The target is a MoaD/ThiS family protein from Thermaerobacter.

Target sequence: MQFRVRLGPDLARAAGVPVAVVEAPIETTVEQILLRLGEDYPALREALSTALLVAGGRVLGRREVVPAGVDLALLQPMAGGQGGG

Starting antibody Fv, with heavy (H:) and light (L:) chains each numbered sequentially: VH: DVQLQESGPSLVKPSQTLSLTCSVTGDSLRANVWSWIRKFPGNRLEYMGFVTIRGGTDYNPSLKSRISITRDTSKNQYYLDLNSVTTEDTATYYCANTTDGYWGQGTLVTVSA VL: DIVLTQSPATLSVTPGNSVSLSCRASQSVDEYLHWYQQKSHESPRLLIKYTDELESGIPSRFSGSGSGTDFTLSINSVETEDFGMYFCQQSESLPLTFGGGTKLEIK

Folding the sequences together gives this model.
Amino acid sequence: MQFRVRLGPDLARAAGVPVAVVEAPIETTVEQILLRLGEDYPALREALSTALLVAGGRVLGRREVVPAGVDLALLQPMAGGQGGG
Amino acid sequence: DVQLQESGPSLVKPSQTLSLTCSVTGDSLRANVWSWIRKFPGNRLEYMGFVTIRGGTDYNPSLKSRISITRDTSKNQYYLDLNSVTTEDTATYYCANTTDGYWGQGTLVTVSA
Amino acid sequence: DIVLTQSPATLSVTPGNSVSLSCRASQSVDEYLHWYQQKSHESPRLLIKYTDELESGIPSRFSGSGSGTDFTLSINSVETEDFGMYFCQQSESLPLTFGGGTKLEIK
């Protein structure tokens, strides 16, 4: 299954695309999606440790299964943005 | 440094499938996506799509279901298939990573009877 | 699709003079506007990314400016090796799109 994730401004700049795509099974957790994003988008790896996956305006927990068929966004927390792009 | 090289036929007949290979060599640690871009006669550039290492794709809607971009990570190769070509698909085809500015040399593909 | 309109289509200049090339977007692309040079029989060469970030190895006579919908590539004291095609490209939304190009030729 292909997940399409709109990237927040700093992440889009680091990735070089406004939307990241990642292949993963149905019933994949947030943690697993973030791992696959770091494998497919190496420039995001540093930022992914603090990144938040949002679905329908709600921040998903790391062990939560990512819902299918909803808009996804990946954002960086506002405070303490140090290092990595 | 990363180097990209396109290979494939230079002449394709209308209604056939245009198939190209991009071979990637060198250090690609910064590369996120691998794209196909074409340049028509008259200098118009068109983004065709990209593929990720794990097989995620994005395609230009202008190409609809005619395009397929795939990869073979064991060979460090990416592929373009463009189905049902017409003379309007005559162009120079580039494989590229536009984020980091890596482009192949380009290969001219002519679609002609 | 975001349309990028470049002007002028052709710009003739005497080496040593300065020029500005325009790229206008049909909607805001924020800072996600990039500039390429392409000489005859060569691949595109990235000059500037994100409006004003000069790529490594690109001469400092090249600079970029603008925001939103209006962007400019400036070449201070054009040299003979600068002639060729110049394209802008946006990465704010998919599909990625390119401008129609400006041909810079020696007067």
């Amino acid at each position: 299954m292909q997940f399409r994730v709109r990237l927040g401004p700093d992440l889009a700049r680091a990735a070089g695309v406004p939307v990241a795509v990642v292949e993963a099974p149905i019933e994949t957790t947030v943690e697993q999606i973030l791992l696959r994003l770091g494998e497919d988008y190496p420039a995001l790896r540093e930022a992914l440790s603090t990144a938040l996956l949002v679905a329908g305006g709600r921040v998903l927990g790391r062990r939560e299964v990512v819902p299918a068929g909803v808009d996804l966004a990946l954002l960086q927390p506002m405070a303490g943005g140090q290092g990595g792009g | 440094d990363v180097q990209l090289q396109e290979s494939g036929p230079s002449l394709v007949k209308p209604s056939q499938t245009l198939s190209l290979t991009c071979s990637v060599t060198g250090d690609s640690l910064r590369a996120n996506v691998w794209s196909w871009i074409r340049k028509f006669p008259g200098n118009r550039l068109e983004y065709m799509g990209f593929v990720t290492i794990r097989g995620g794709t994005d395609y230009n809607p202008s190409l609809k279901s005619r395009i397929s971009i795939t990869r073979d990570t064991s060979k460090n190769q990416y592929y373009l298939d463009l189905n049902s070509v017409t003379t309007e698909d005559t162009a120079t085809y580039y494989c590229a990573n536009t984020t980091d500015g890596y482009w192949g040399q380009g290969t001219l593909v002519t679609v002609s009877a | 699709d975001i349309v990028l309109t470049q002007s002028p289509a052709t710009l003739s200049v005497t080496p040593g003079n300065s020029v500005s090339l325009s790229c206008r977007a049909s909607q805001s692309v924020d800072e996600y506007l990039h500039w390429y040079q392409q000489k005859s029989h060569e691949s595109p060469r990235l000059l500037i990314k994100y409006t004003d970030e000069l790529e490594s190895g690109i001469p400092s006579r090249f600079s970029g400016s603008g925001s939103g919908t209006d962007f400019t590539l400036s070449i201070n004291s054009v040299e003979t090796e600068d002639f060729g095609m110049y394209f802008c490209q946006q990465s704010e939304s998919l599909p990625l799109t390119f401008g129609g190009g400006t041909k810079l030729e020696i007067k």

Every structure and outcome here is a computer prediction, and none has been checked by experiment.

Q: What comes of changing L:tyrosine 32 to histidine and L:glutamate 92 to asparagine?

A: The calculation favors this variant, which becomes the working design. In CDR-L1, L:His32 still brushes the target's Pro9 but leaves Ala12. In CDR-L3, L:Asn92 stays near Pro18 but leaves Arg6. (Unprefixed residues belong to the target.) Such faint contacts do not explain the gain.

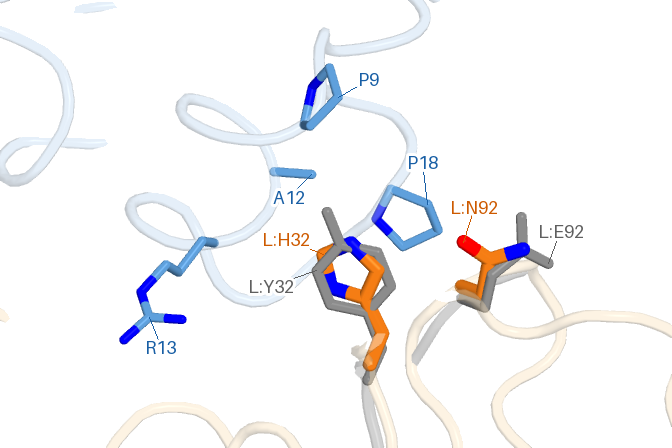
L:Tyr32 to histidine and L:Glu92 to asparagine near Pro9, Ala12, Arg13 and Pro18, with old side chains gray, new ones orange and target residues blue. Each close-up shows one of several predicted models, with close polar atoms joined by dashes; the text goes by what most predictions agree on, which may be fewer bonds.

Q: What about H:glycine 56 to glutamate, H:threonine 57 to isoleucine and H:aspartate 58 to serine?

A: They are strongly disfavored, and no reliable pose emerges. This part of CDR-H2 had a backbone hydrogen bond from H:Thr57 to Gln2 and a salt bridge from H:Asp58 to Arg4. Serine cannot supply that charge, and the added glutamate may repel Glu23.

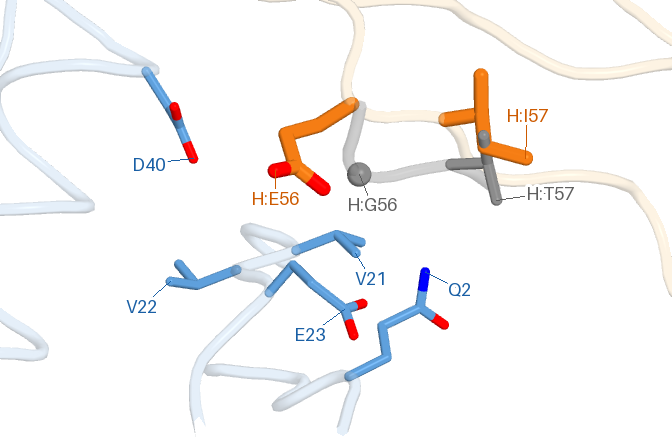
H:Gly56 to glutamate and H:Thr57 to isoleucine near Gln2, Val21 and Glu23.

Q: How do H:threonine 52 to lysine, H:glycine 55 to leucine and L:leucine 96 to alanine fare?

A: The calculation strongly disfavors them and cannot place the antibody with confidence. H:Thr52 had hydrogen-bonded to Asp40 and rested against Tyr41, where a long lysine may not fit. The other two residues only grazed Glu23 and Pro18.

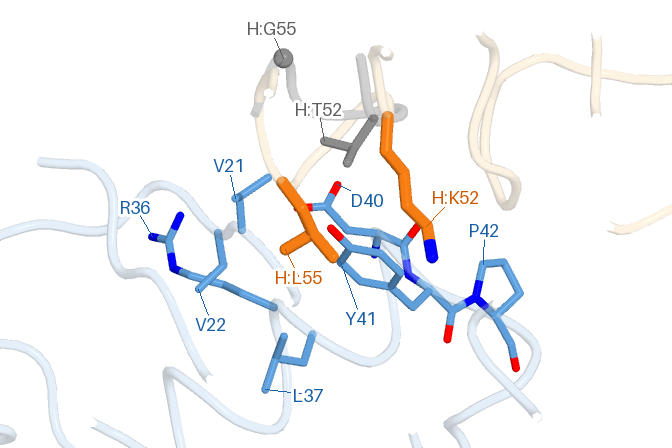
H:Thr52 to lysine and H:Gly55 to leucine, overlaid on the earlier pose near Val21, Asp40 and Tyr41.

Q: What does L:histidine 32 to phenylalanine do alone?

A: It is favored and joins the working design. Histidine only skimmed Pro9, whereas phenylalanine lies against Pro9, Ala12 and Arg13. A nonpolar ring probably suits the exposed hydrocarbon of this target helix.

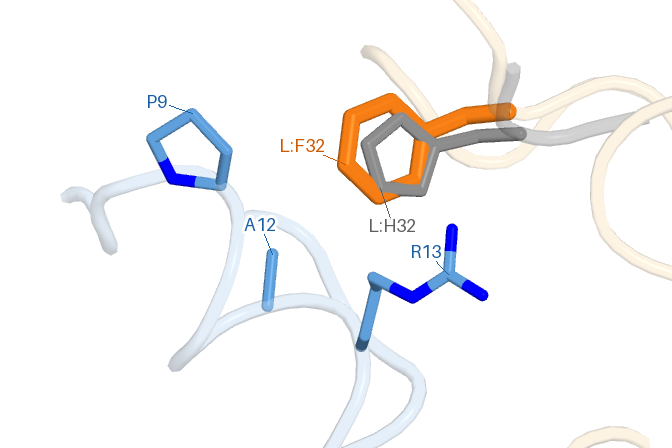
L:His32 to phenylalanine beside Pro9, Ala12 and Arg13.

Q: What follows from H:arginine 54 to asparagine, L:phenylalanine 32 to glycine and L:tyrosine 50 to serine?

A: The variant is heavily disfavored, with no dependable pose. It removes the salt bridge from H:Arg54 to Glu39 and both rings that lay against Arg13. The smaller residues probably leave both target patches poorly covered.

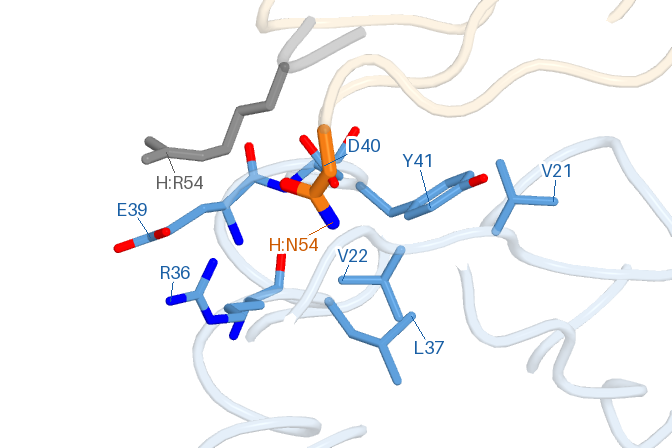
H:Arg54 to asparagine, overlaid on the earlier pose near Arg36, Glu39 and Asp40.

Q: And H:glycine 56 to glutamate with L:serine 93 to arginine?

A: This pair is strongly disfavored. The old residues lightly touched Gln2, Val21 and Pro18, while neither new one holds a steady contact. The pose shifts, separating H:Val33 from Tyr41 and breaking the backbone hydrogen bond from H:Arg54 to Asp40.

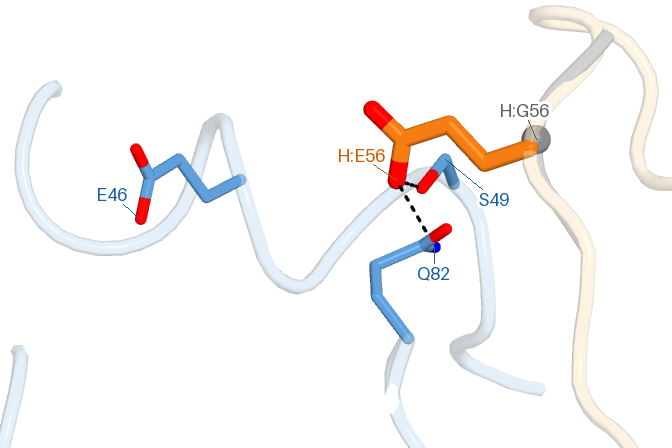
H:Gly56 to glutamate, with the old binder overlaid on the new pose near Glu46, Ser49 and Gln82.

Q: What happens with H:asparagine 32 to arginine, H:glycine 56 to arginine and L:tyrosine 50 to valine?

A: They are sharply disfavored, leaving the pose uncertain. In CDR-H1, H:Asn32 had hydrogen-bonded to the backbone of Ala14, Ala15 and Ala43, and L:Tyr50 to that of Arg13. Valine's side chain cannot make such a bond, and the arginines add bulk, but the causes cannot be separated.

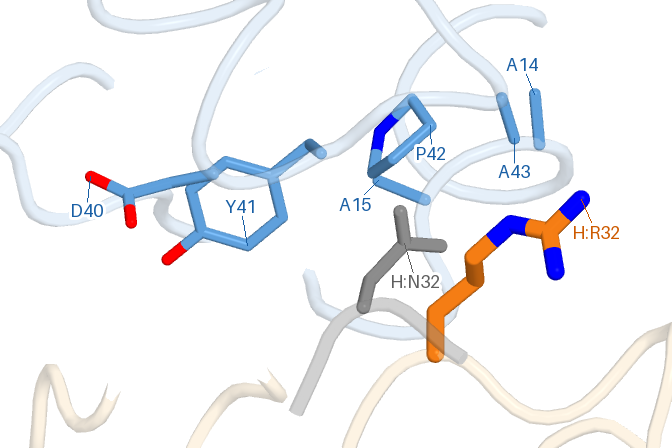
H:Asn32 to arginine near Ala14, Ala15, Tyr41 and Ala43.

Q: How does H:arginine 54 to asparagine fare alongside L:leucine 94 to alanine?

A: The calculation strongly disfavors the pair and finds no convincing pose. Asparagine lacks arginine's reach and charge toward Glu39, and alanine offers less surface to Pro18 and Val19. Either loss could matter.

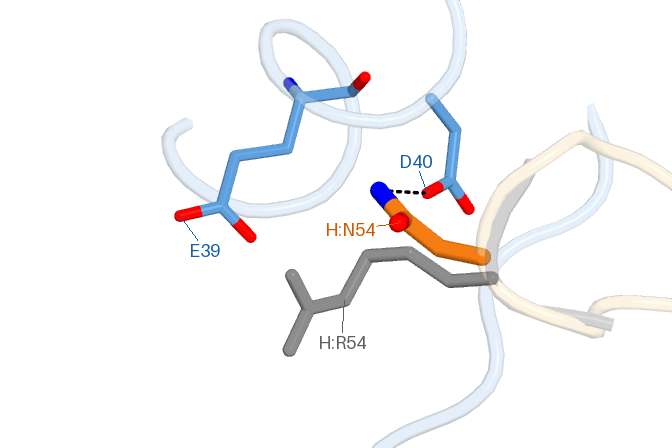
H:Arg54 to asparagine beside Glu39 and Asp40.

Q: What is the effect of H:valine 33 to proline?

A: It is neither favored nor disfavored, so the working design stays. Proline keeps valine's contact with Val17 but not with Tyr41. Neighboring H:Asn32 trades its bonds to Ala14 and Ala15 for one to Asp40, and H:Arg54 gains a salt bridge to Asp40. The shifts may cancel.

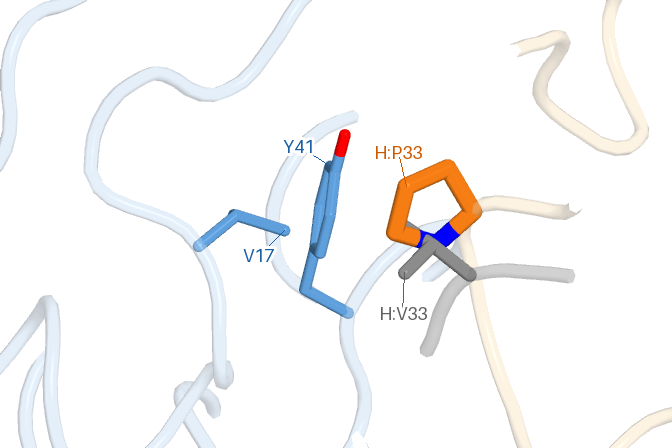
H:Val33 to proline beside Val17 and Tyr41.

Q: What about H:threonine 52 to isoleucine with L:tyrosine 50 to phenylalanine?

A: The calculation is indifferent, and neither is kept. Isoleucine adds Val21 to the existing contacts with Asp40 and Tyr41. Phenylalanine still covers Arg13 but loses the hydrogen bond, suggesting that the hydroxyl is dispensable in this combination.

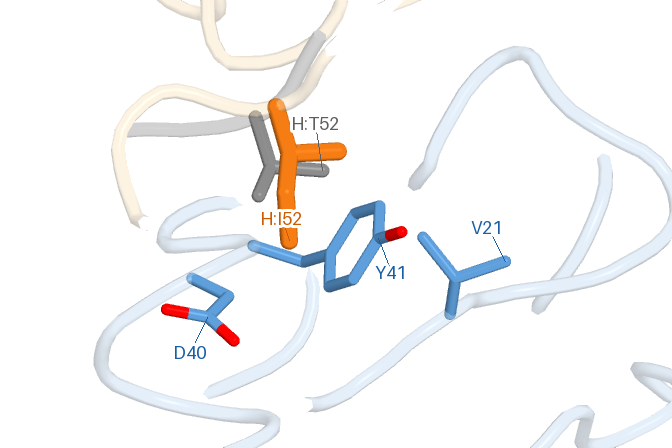
H:Thr52 to isoleucine among Val21, Asp40 and Tyr41.

Q: How do H:valine 33 to proline, H:glycine 56 to threonine and L:glutamate 31 to aspartate combine?

A: The result is strongly disfavored. Threonine presses against Val21, Val22 and Glu23, aspartate preserves the salt bridge to Arg13, and H:Asn32 loses Tyr41 and Ala43. Proline alone was neutral, so the other changes or the combination probably bear the cost.

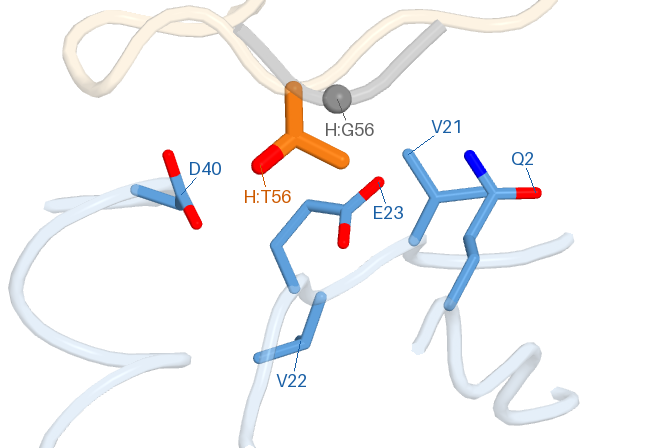
H:Gly56 to threonine against Val21, Val22 and Glu23.

Q: What comes of H:alanine 31 to serine, H:valine 33 to proline and H:isoleucine 53 to alanine?

A: This variant is favored and becomes the working design. Positions H:31 and H:53 let go of Pro42, and proline stays on Val17. H:Asn32 turns from Ala14 and Ala15 to hydrogen-bond with Asp40. Less bulk at H:53 may let the loops settle, though that change is not isolated.

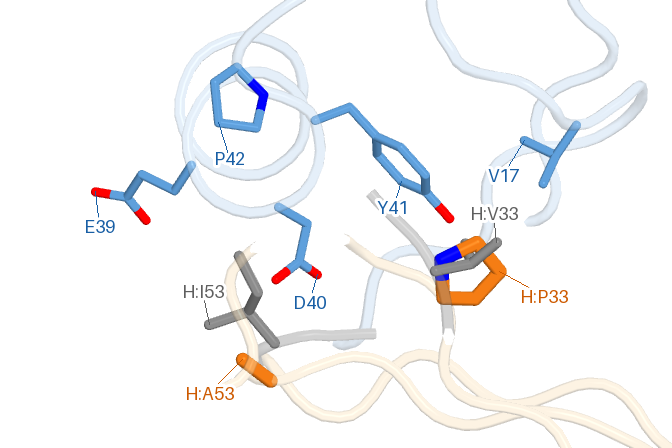
H:Val33 to proline and H:Ile53 to alanine near Val17, Asp40, Tyr41 and Pro42.

Q: And H:leucine 29 to valine, H:threonine 99 to lysine and L:serine 93 to glutamate?

A: The calculation favors them, and all are carried forward. In CDR-H3, lysine gives up threonine's hydrogen bond to Gly16 but lies along both Ala15 and Gly16. L:Glu93 grazes Arg6, a possible charge match, while H:Val29 makes no steady contact. H:Pro33 now reaches Tyr41 and H:Phe50 reaches Val17, so broader packing may outweigh the bonds H:Asn32 loses to Asp40.

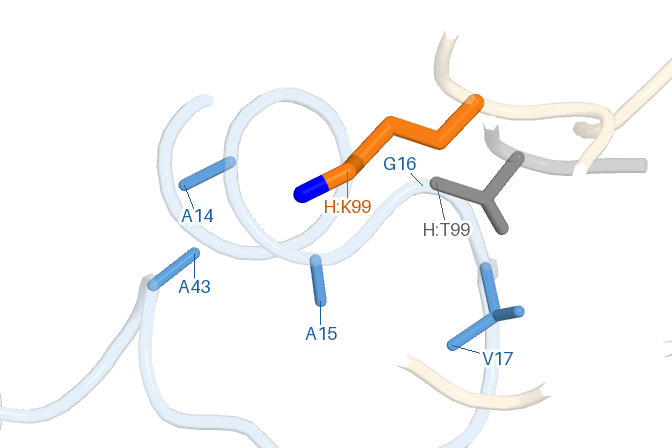
H:Thr99 to lysine near Ala15, Gly16 and Val17.

Q: What do H:asparagine 32 to arginine, H:glycine 56 to valine and H:glycine 101 to glutamate do?

A: The variant is about equally favored, and the working design stays. Arginine brushes Pro42, glutamate finds no steady partner, and valine fits against Val21 and Glu23. H:Ala53 gains a backbone bond to Asp40, but H:Arg54 loses its own, and H:Lys99 leaves Ala15 and Gly16.

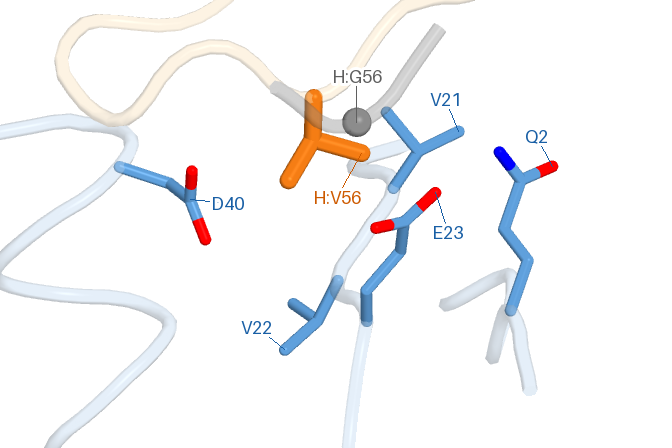
H:Gly56 to valine near Val21, Glu23 and Asp40.

Q: What if H:glycine 56 to valine comes with H:threonine 98 to glutamate?

A: That pairing is disfavored. Valine again meets Val21 and Glu23, and glutamate comes just within reach of Gly16. H:Phe50 loses Val17 and H:Lys99 loses Gly16, so weaker packing on this target loop may be the cost.

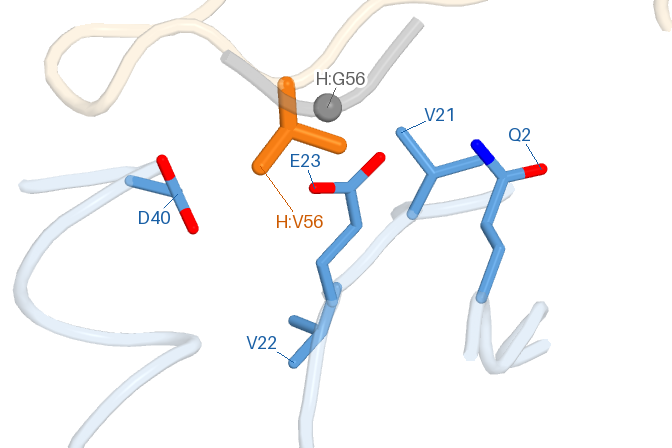
H:Gly56 to valine beside Val21, Val22 and Glu23.

Q: What does H:asparagine 32 to arginine do by itself?

A: The calculation has no preference, and the change is not kept. Asparagine has no steady contact in the working design, and arginine only skims Asp40 and Pro42. H:Lys99 gains a hydrogen bond to Ala14, without evident benefit.

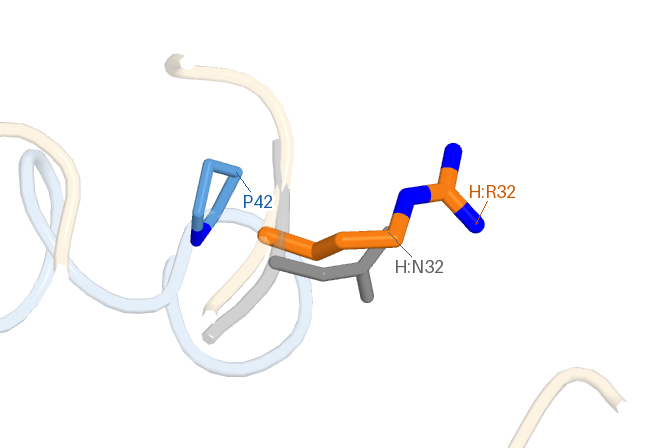
H:Asn32 to arginine near Pro42.

Q: How do H:asparagine 32 to alanine, H:arginine 54 to tyrosine and L:glutamate 31 to tyrosine fare?

A: They are disfavored. H:Tyr54 keeps the packing on Glu39 and Asp40 but loses both salt bridges, L:Tyr31 loses the one to Arg13, and H:Ala32 merely grazes Asp40. The rings apparently cannot replace the charge pairing.

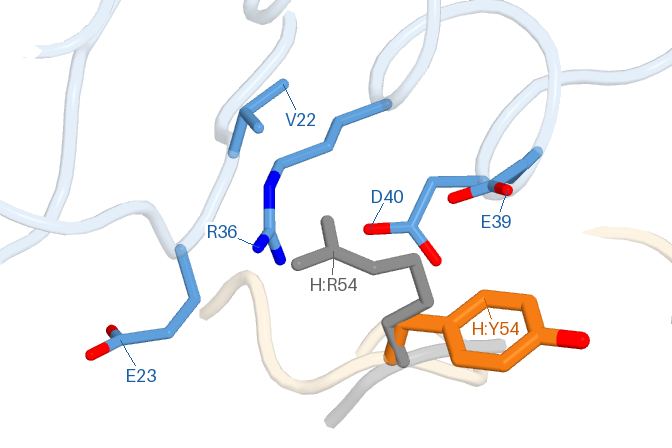
H:Arg54 to tyrosine near Glu23, Glu39 and Asp40.

Q: What is the effect of L:leucine 94 to lysine?

A: The calculation strongly disfavors it. Leucine covered Pro18 and Val19, while lysine keeps only Val19 and brings its positive charge near Arg4. L:Asn92 also loses its backbone hydrogen bond to Arg6. Repulsion and lost nonpolar contact are the likely causes.

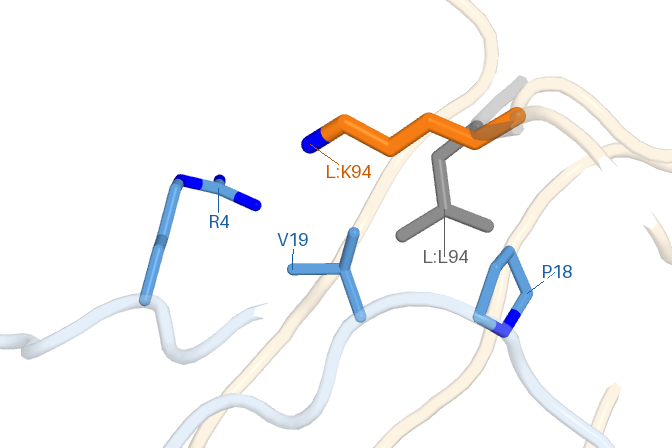
L:Leu94 to lysine near Arg4, Pro18 and Val19.

The best design is the variant that introduced H:Lys99, which the calculation favors far above the start. It carries H:Val29, H:Ser31, H:Pro33, H:Ala53, H:Lys99, L:Phe32, L:Asn92 and L:Glu93.

Final sequence: VH: DVQLQESGPSLVKPSQTLSLTCSVTGDSVRSNPWSWIRKFPGNRLEYMGFVTARGGTDYNPSLKSRISITRDTSKNQYYLDLNSVTTEDTATYYCANTKDGYWGQGTLVTVSA VL: DIVLTQSPATLSVTPGNSVSLSCRASQSVDEFLHWYQQKSHESPRLLIKYTDELESGIPSRFSGSGSGTDFTLSINSVETEDFGMYFCQQSNELPLTFGGGTKLEIK

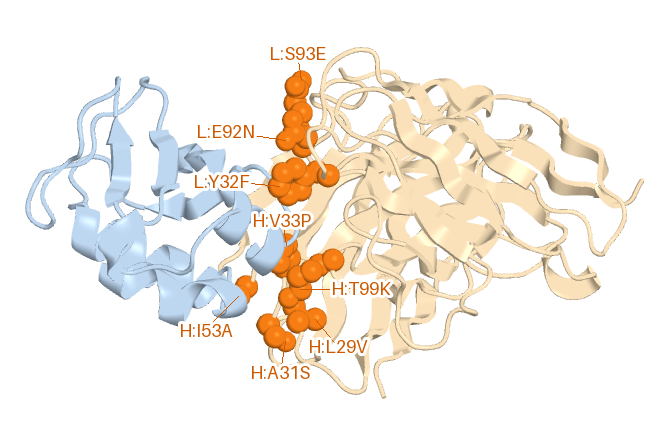
The final complex, with the target pale blue, the binder pale orange and side chains that differ from the start as orange spheres.

Against this target, the predictions favor nonpolar packing bordered by matched charges. The helix bearing Pro9, Ala12 and Arg13 suits aromatic rings at L:32 and L:50, with acidic L:Glu31 and L:Glu53 pairing with Arg13. The stretch from Ala15 to Val21 is covered by H:Lys99, H:Phe50 and L:Leu94, while H:Pro33 and H:Thr52 meet Tyr41. Glu39 and Asp40 suit arginine at H:54, and Arg4 suits aspartate at H:58.

The predictions argue against a positive charge at L:94 and against variants that remove those salt bridges or shrink the rings. Glycine remains the safest choice at H:56, since variants with charged residues or threonine there are strongly disfavored and those with valine at best break even, though always alongside other changes.